The target was a DUF4476 domain-containing protein from Bacteroidota. Its site was mostly helical, with exposed hydrophobic side chains among many arginines and lysines.

Target sequence: MNRSLIVFLLCLMPVCVYAQEQRPRKSDQERRAEREAVQAQKVAFITQKVGFTAEEAEKFWPLYNEMEGKIRVVVHKRGRAKAEMYRLLEPSDEGRQRKGATPPGSSQGRTAAGDHRDLALPEKVATSPKGPATAVEDVLETFIMTFEEENQVRMEYHRKFLNVLSAEQVARFYLAEEHFSNKLFREYINRKINEKSR

Starting minibinder, 85 residues: MIEFGPKNGIKQVKFYTEQNDREYYVEEYYDFRNGYAYAEVYLVDDDGRTLIEEIEVEFFDVDYVDDKFDLLDDLIDQVFEVANR

The two are predicted to dock like this:
């Protein structure tokens, strides 16, 4: 194939041809838009179930969003600790965790090694005969403590919710949040399975 | 038919689907608190069900709705990729 043919093929392969060859995956932009739409649905659903006044909503939602942010940090820490436990307990690198053991976007071949490219990652090449066991103990402790950390965040914000809402409203909020989560799961997965099925 | 079964923090989905004139039975398990999902894909014939694939997906940031979509999409896409081989 000569240079003229290559240039000609590039001209004949317009963006739409490339689009068809790359067609299956949601873009990062589509995923962000989907998440924003779900957040808006959550706000509307919970607001209706709890019966917020405008003043209550203005005070409540910033607290809720702050709590979610803190919980995300703890959950992220838990996932990293769990991934490290898998790594430390798999002597032959049989990568059970390979399907999704990495941070967000858990894809195969993610560079978990030196992520953030942080040199603080401990290498337990300790001369100690207990190097692997000590590393496991540290990671296990971190993992278990994330459950306590999460509970502490939830308790902190529970008290803050009670400063803005009645106990009845806070109870309705927790029930509505769980209800929305289950509704979203059922609706989404039903749709996905039906779309993928004939 | 899609069946939902509640478990303490683990959501279970069981269903049949047909792809390319082959019938499959799928069991899916979602542990959103731990960012883990798992599926077993069975080929269905007159003699019963034969396990043909096990699929695991793990995300560490799935306590929130947006991360649940990523987990769901990844698992379901892999299930149907197997069914369309």
């Amino acid at each position: 194939m000569n240079r003229s043919l290559i240039v000609f093929l590039l001209c004949l392969m317009p963006v739409c041809v490339y689009a068809q060859e790359q067609r299956p995956r949601k873009s990062d932009q589509e995923r962000r838009a989907e998440r924003e739409a779900v957040q808006a649905q959550k706000v509307a659903f919970i607001t209706q179930k709890v019966g917020f006044t405008a003043e209550e909503a203005e005070k409540f939602w910033p607290l809720y969003n702050e709590m979610e942010g803190k919980i995300r940090v703890v959950v992220h820490k838990r996932g990293r600790a769990k991934a490290e436990m898998y790594r430390l307990l798999e002597p032959s690198d049989e990568g059970r965790q390979r399907k999704g053991a990495t941070p967000p976007g858990s894809s195969q071949g993610r560079t978990a090694a030196g992520d953030h490219r942080d040199l603080a990652l401990p290498e337990k090449v300790a001369t100690s005969p207990k190097g692997p066991a000590t590393a496991v103990e540290d990671v296990l402790e971190t993992f278990i403590m994330t459950f306590e950390e999460e509970n502490q965040v939830r308790m902190e914000y529970h008290r803050k919710f009670l400063n803005v809402l009645s106990a009845e409203q806070v109870a309705r909020f927790y029930l509505a949040e769980e209800h929305f989560s289950n509704k979203l799961f059922r609706e989404y997965i039903n749709r996905k399975i039906n779309e993928k099925s004939r | 038919m899609i069946e939902f079964g509640p478990k303490n923090g683990i959501k279970q989905v069981k269903f049949y689907t047909e792809q390319n004139d082959r019938e499959y039975y799928v069991e899916e398990y979602y542990d959103f608190r731990n960012g883990y999902a798992y599926a077993e894909v069975y080929l269905v014939d007159d003699d019963g069900r034969t396990l043909i694939e096990e699929i695991e997906v793990e995300f560490f940031d799935v306590d929130y709705v947006d991360d649940k979509f990523d987990l769901l999409d990844d698992l379901i896409d892999q299930v149907f990729e197997v069914a369309n081989r």

All structures and outcomes were computed, and none was measured in the lab. Each mutant carried substitutions in the binder and was compared with the reference, the best design up to that point.

## Gln19Arg+Phe59Tyr

Strand residue Gln19 hydrogen-bonded to the backbone of target Lys196, while Phe59 had no steady contact. The predicted effect of Gln19Arg+Phe59Tyr was a probable wash, and the reference stayed. Despite a shifted pose, Arg19 kept the bond and Tyr59 found no partner, so apparently neither added much.

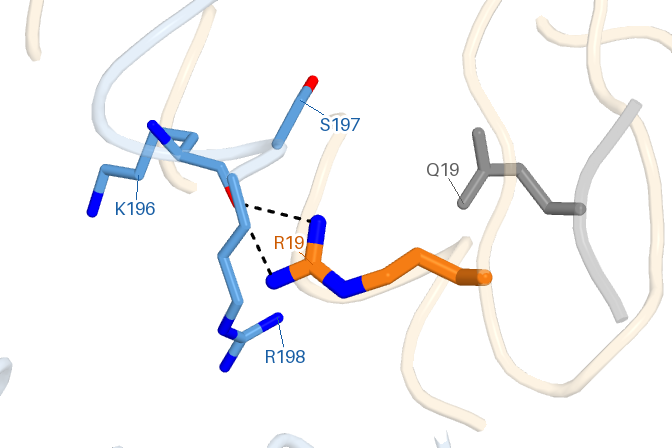
Gln19Arg near target Lys196 and Ser197, with the old side chain gray, the new one orange and target residues blue. Throughout, dashed lines are the polar contacts of just the one model drawn; the description keeps to bonds found in a majority of the models.

## Phe4Val+Leu72Arg

Loop residue Phe4 and helix residue Leu72 both lay against target Phe185 and Ile189. In the Phe4Val+Leu72Arg mutant, the modelled hold was far weaker. No reliable complex emerged, plausibly because arginine put a charge into a hydrophobic contact.

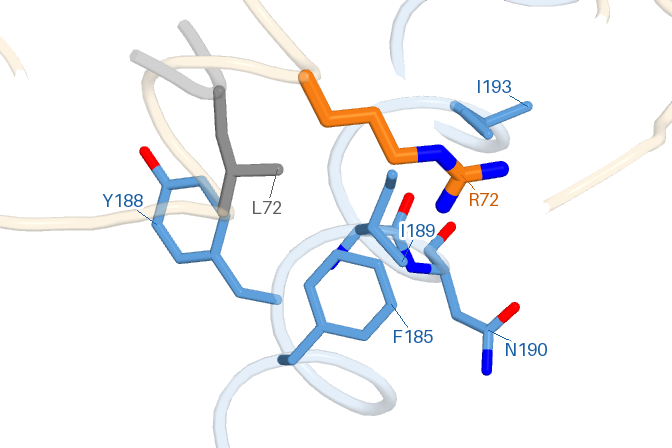
Leu72Arg overlaid on the reference pose, beside target Phe185, Tyr188 and Ile189.

## Tyr30Met+Asp70Gln

Strand residue Tyr30 covered target Phe185 and Ile189, and helix residue Asp70 paired with target Arg31. Tyr30Met+Asp70Gln seemed to diminish predicted affinity sharply. The binder could not be placed confidently, perhaps for want of the ring, the salt bridge or both.

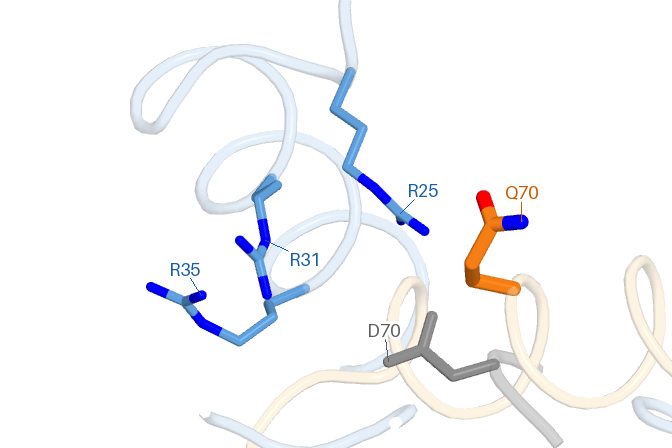
Asp70Gln near target Arg31 and Arg35.

## Phe4Val+Asp66Ser

Phe4 touched target Phe185, Arg186 and Ile189, and helix residue Asp66 formed a salt bridge with target Arg35. Phe4Val+Asp66Ser was computed to be a probable improvement and became the reference. Val4 had no steady contact, and Ser66 only grazed target Arg31 and Glu34. The benefit may have come from a shift that brought binder Asp61 to target His76 and binder Tyr64 to target Arg35.

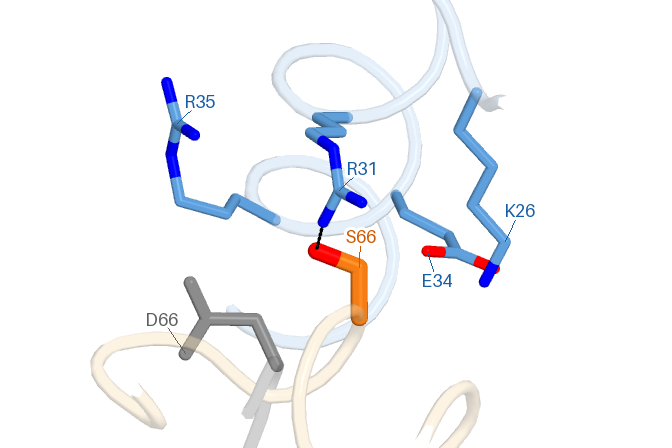
Asp66Ser near target Arg31, Glu34 and Arg35.

## Val13Trp+Asp77Tyr

Strand residue Val13 met target Phe185 and Ile189, and helix residue Asp77 paired with target Lys196. With Val13Trp+Asp77Tyr, the predicted hold was much weaker. No dependable pose remained. Tryptophan may have crowded the interface, while tyrosine could not supply the salt bridge.

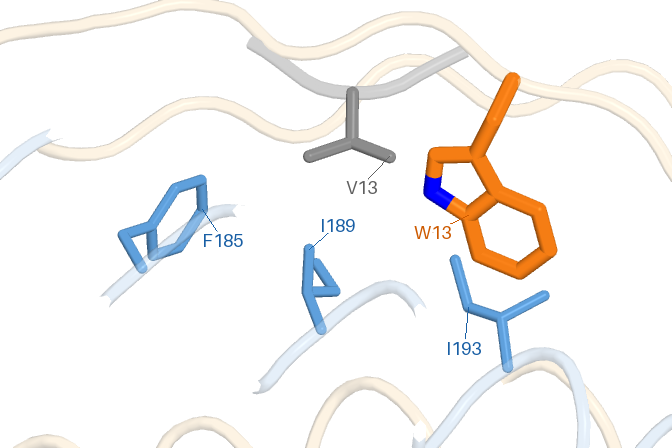
Val13Trp overlaid on the reference pose, beside target Phe185, Ile189 and Ile193.

## Gln19Arg

Gln19 now only brushed target Lys196 and Ser197. Gln19Arg alone appeared to cut computed affinity severely. Arg19 bonded to the backbone of target Lys196, and binder Glu58 lost its salt bridge to target Lys82. These contacts did not explain so large a drop from a substitution tolerated earlier in another background.

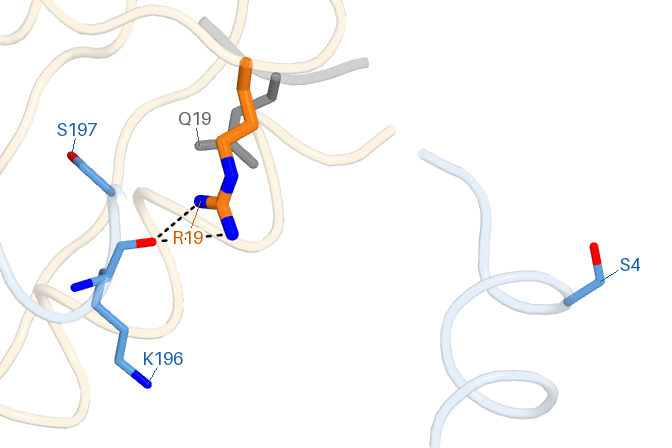
Gln19Arg beside target Lys196 and Ser197.

## Asp63Leu

Loop residue Asp63 touched target Arg72 and hydrogen-bonded to target His76. The prediction for Asp63Leu was a probable large improvement, and it was carried forward. Leu63 nestled against target Arg72, Val75 and His76, and binder Val4 reached target Phe185. Leucine likely suited the nonpolar surface formed by the valine, the histidine ring and the arginine's stem.

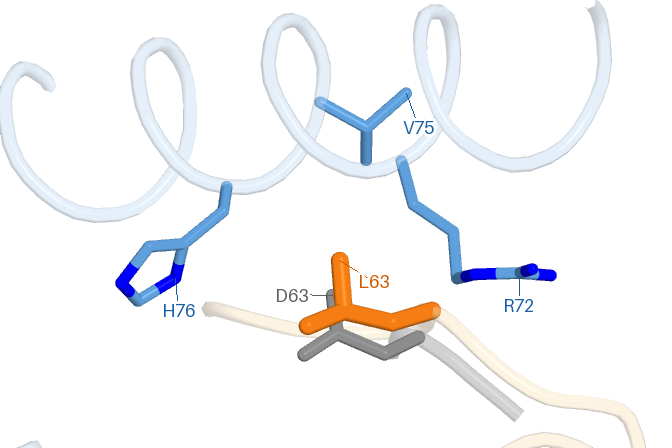
Asp63Leu near target Arg72, Val75 and His76.

## Phe60Leu

Loop residue Phe60 rested on target Gly79, Lys82, Ala83, Tyr86 and Ser106. In the Phe60Leu mutant, the modelled hold was essentially unchanged, and the reference stood. Leu60 kept all those partners but the serine, suggesting that an aromatic ring was dispensable.

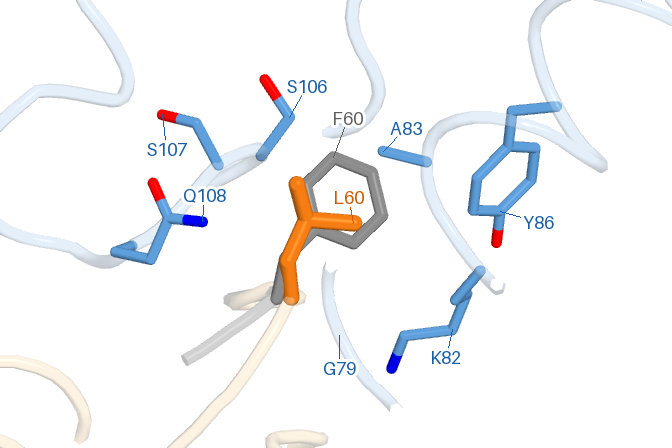
Phe60Leu near target Gly79, Lys82, Ala83 and Tyr86.

## Lys11Glu+Phe60His

Strand residue Lys11 hydrogen-bonded to target Asn182 and lay along target Phe185, while Phe60 covered the patch around target Ala83. Lys11Glu+Phe60His seemed to lower predicted affinity. Glu11 lost the hydrogen bond, and His60 merely skimmed target Gly79. Either the charge reversal or the more polar ring could have been responsible.

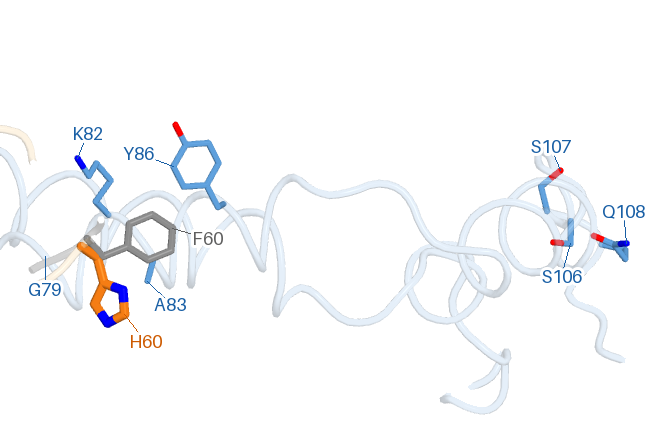
Phe60His near target Gly79, Ala83 and Tyr86.

## Ser66Gln+Asp67Tyr

Ser66 touched target Arg31 and hydrogen-bonded to target Arg35, and its helix neighbour Asp67 had no steady partner. Ser66Gln+Asp67Tyr was modelled as a probable major impairment. The binder's placement became uncertain, possibly through added bulk or lost negative charge near those arginines.

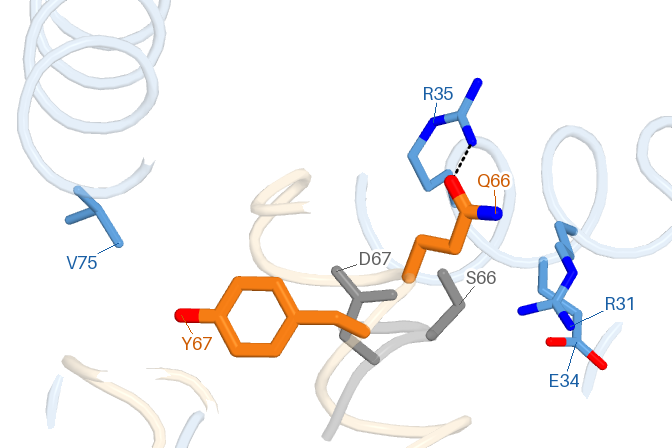
Ser66Gln+Asp67Tyr near target Arg31, Glu34 and Arg35.

## Lys11Leu+Val13Ile

Lys11 engaged target Asn182 and Phe185, and Val13 met target Phe185 and Ile189. With Lys11Leu+Val13Ile, the expected hold was far weaker. The binder sat differently, with Leu11 on target Ile189 and Ile13 on target Ile193 and Lys196. The lysine's hydrogen bond may have helped align the strand.

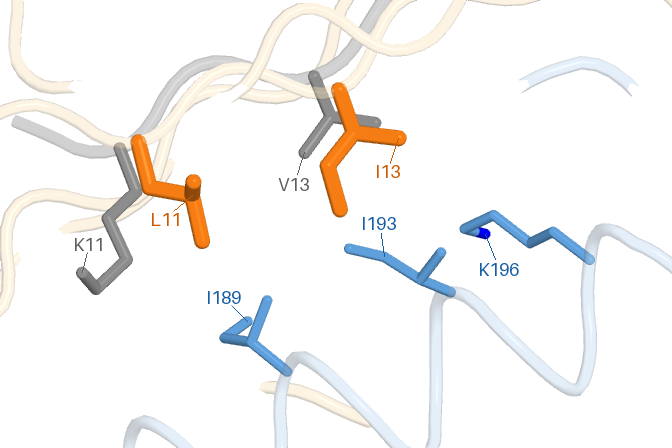
Lys11Leu+Val13Ile near target Ile189, Ile193 and Lys196, with the reference binder overlaid on the mutant's pose.

## Phe15Glu+Tyr64Asp

Strand residue Phe15 contacted target Ile193, and loop residue Tyr64 leaned on target Arg35 and Arg72. Phe15Glu+Tyr64Asp appeared to reduce computed affinity greatly. Glu15 had no steady partner, Asp64 formed salt bridges with target Arg31 and Arg35, and binder Ile2 and Val4 lost contacts. The new charge pairs apparently could not replace the lost packing.

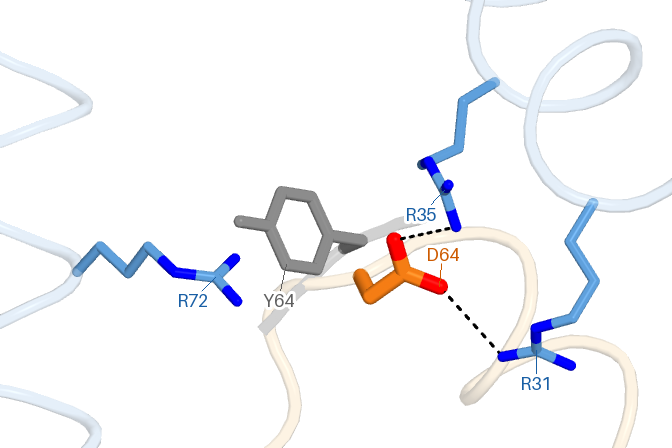
Tyr64Asp near target Arg31, Arg35 and Arg72.

## Tyr30Trp+Val65Met

Tyr30 covered target Phe185 and Ile189, and helix residue Val65 touched target Arg35 and Val38. The predicted effect of Tyr30Trp+Val65Met was a probable severe impairment. In a different pose, Trp30 met target Phe185 and Tyr188, and Met65 met target Leu184. One or both larger side chains may not have fitted the previous arrangement.

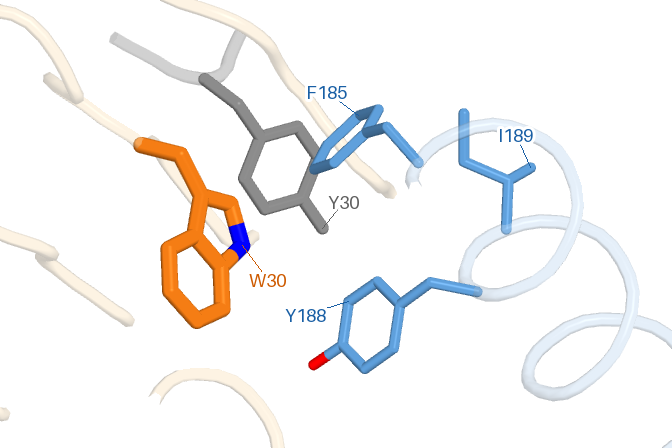
Tyr30Trp near target Phe185, Tyr188 and Ile189.

## Asp61Ala

Loop residue Asp61 lay against target His76 and hydrogen-bonded to it. In the Asp61Ala mutant, the modelled hold was much weaker. Ala61 bonded to the histidine only through its backbone, and binder Lys11 lost its bond to target Asn182, although salt bridges formed elsewhere. The aspartate side chain probably anchored the pose.

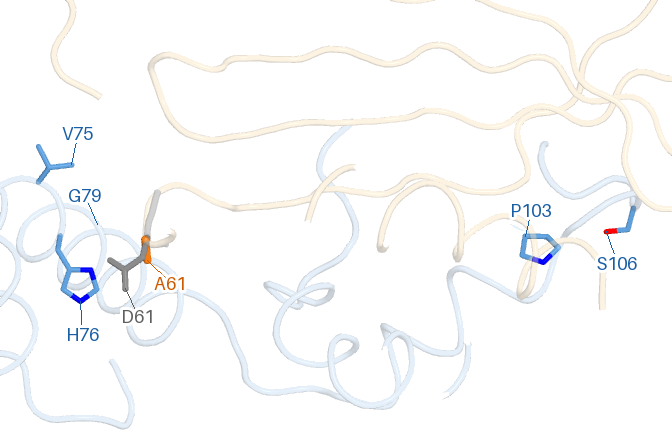
Asp61Ala near target Val75, His76 and Gly79.

## Asp67Leu

Asp67, early in the binder's helix, made no lasting target contact. Asp67Leu seemed to diminish predicted affinity steeply. No trustworthy pose emerged, which direct contacts did not explain. Aspartate may have stabilized the helix start or complemented the target's positive charge, consistent with the earlier mutant containing Asp67Tyr.

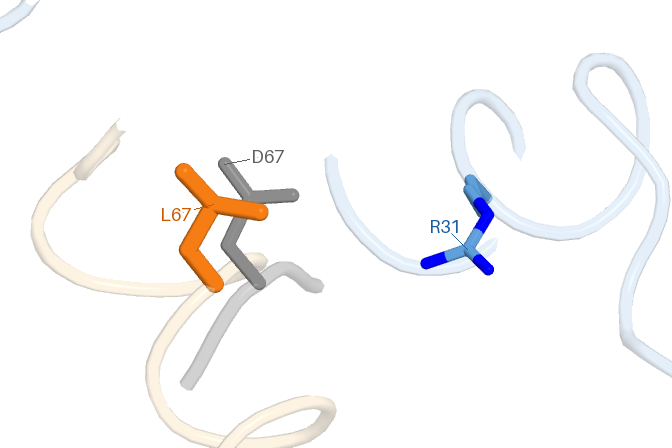
Asp67Leu near target Arg31.

## Glu58Ile+Leu72Ile

Strand residue Glu58 paired with target Lys82 and hydrogen-bonded to target Tyr86, while Leu72 touched target Phe185, Tyr188, Ile189 and Lys192. Glu58Ile+Leu72Ile was computed to be a probable improvement and was kept. Ile58 only grazed target Tyr86, Ile72 retained all but the lysine contact, and binder Ile76 reached target Lys196. The shifted helix may have packed better, but neither substitution was tested alone.

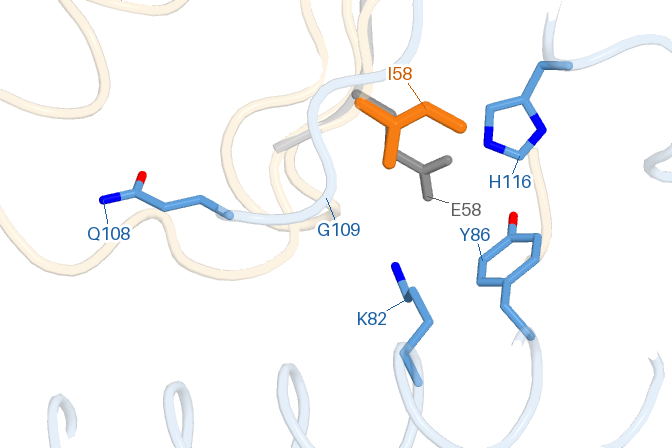
Glu58Ile near target Lys82 and Tyr86.

## Overall result

The best design carried Phe4Val+Glu58Ile+Asp63Leu+Asp66Ser+Leu72Ile. It was predicted to bind far better than the start, with a confidently modelled interface.

Final sequence: MIEVGPKNGIKQVKFYTEQNDREYYVEEYYDFRNGYAYAEVYLVDDDGRTLIEEIEVIFFDVLYVSDKFDLIDDLIDQVFEVANR

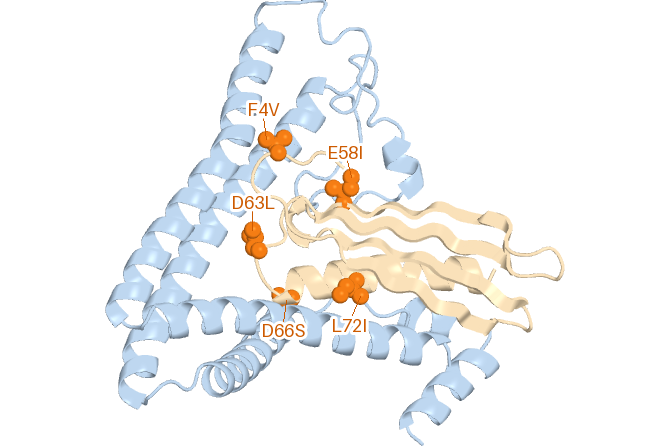
The final complex, with the target pale blue, the binder pale orange and substituted side chains as orange spheres.

The predictions favored a hydrophobic core over target Phe185, Tyr188, Ile189 and Ile193, supplied by binder Val13, Phe15, Tyr30, Phe69, Ile72 and Ile76. On a second patch, they favored leucine at binder position 63 against target Val75, and phenylalanine or leucine at 60. Around these patches, the binder did best with Asp61 bonding to target His76, Lys11 bonding to target Asn182, Tyr64 against the target's arginines, and Asp67 retained. Binder Asp70, Asp73 and Asp77 paired with the site's basic rim.

The clearest changes to avoid, each tested alone, were Asp61Ala, Asp67Leu and, depending on background, Gln19Arg. Paired substitutions argued less directly against charge at binder positions 15 and 72, and against extra bulk at 13, 30 and 65.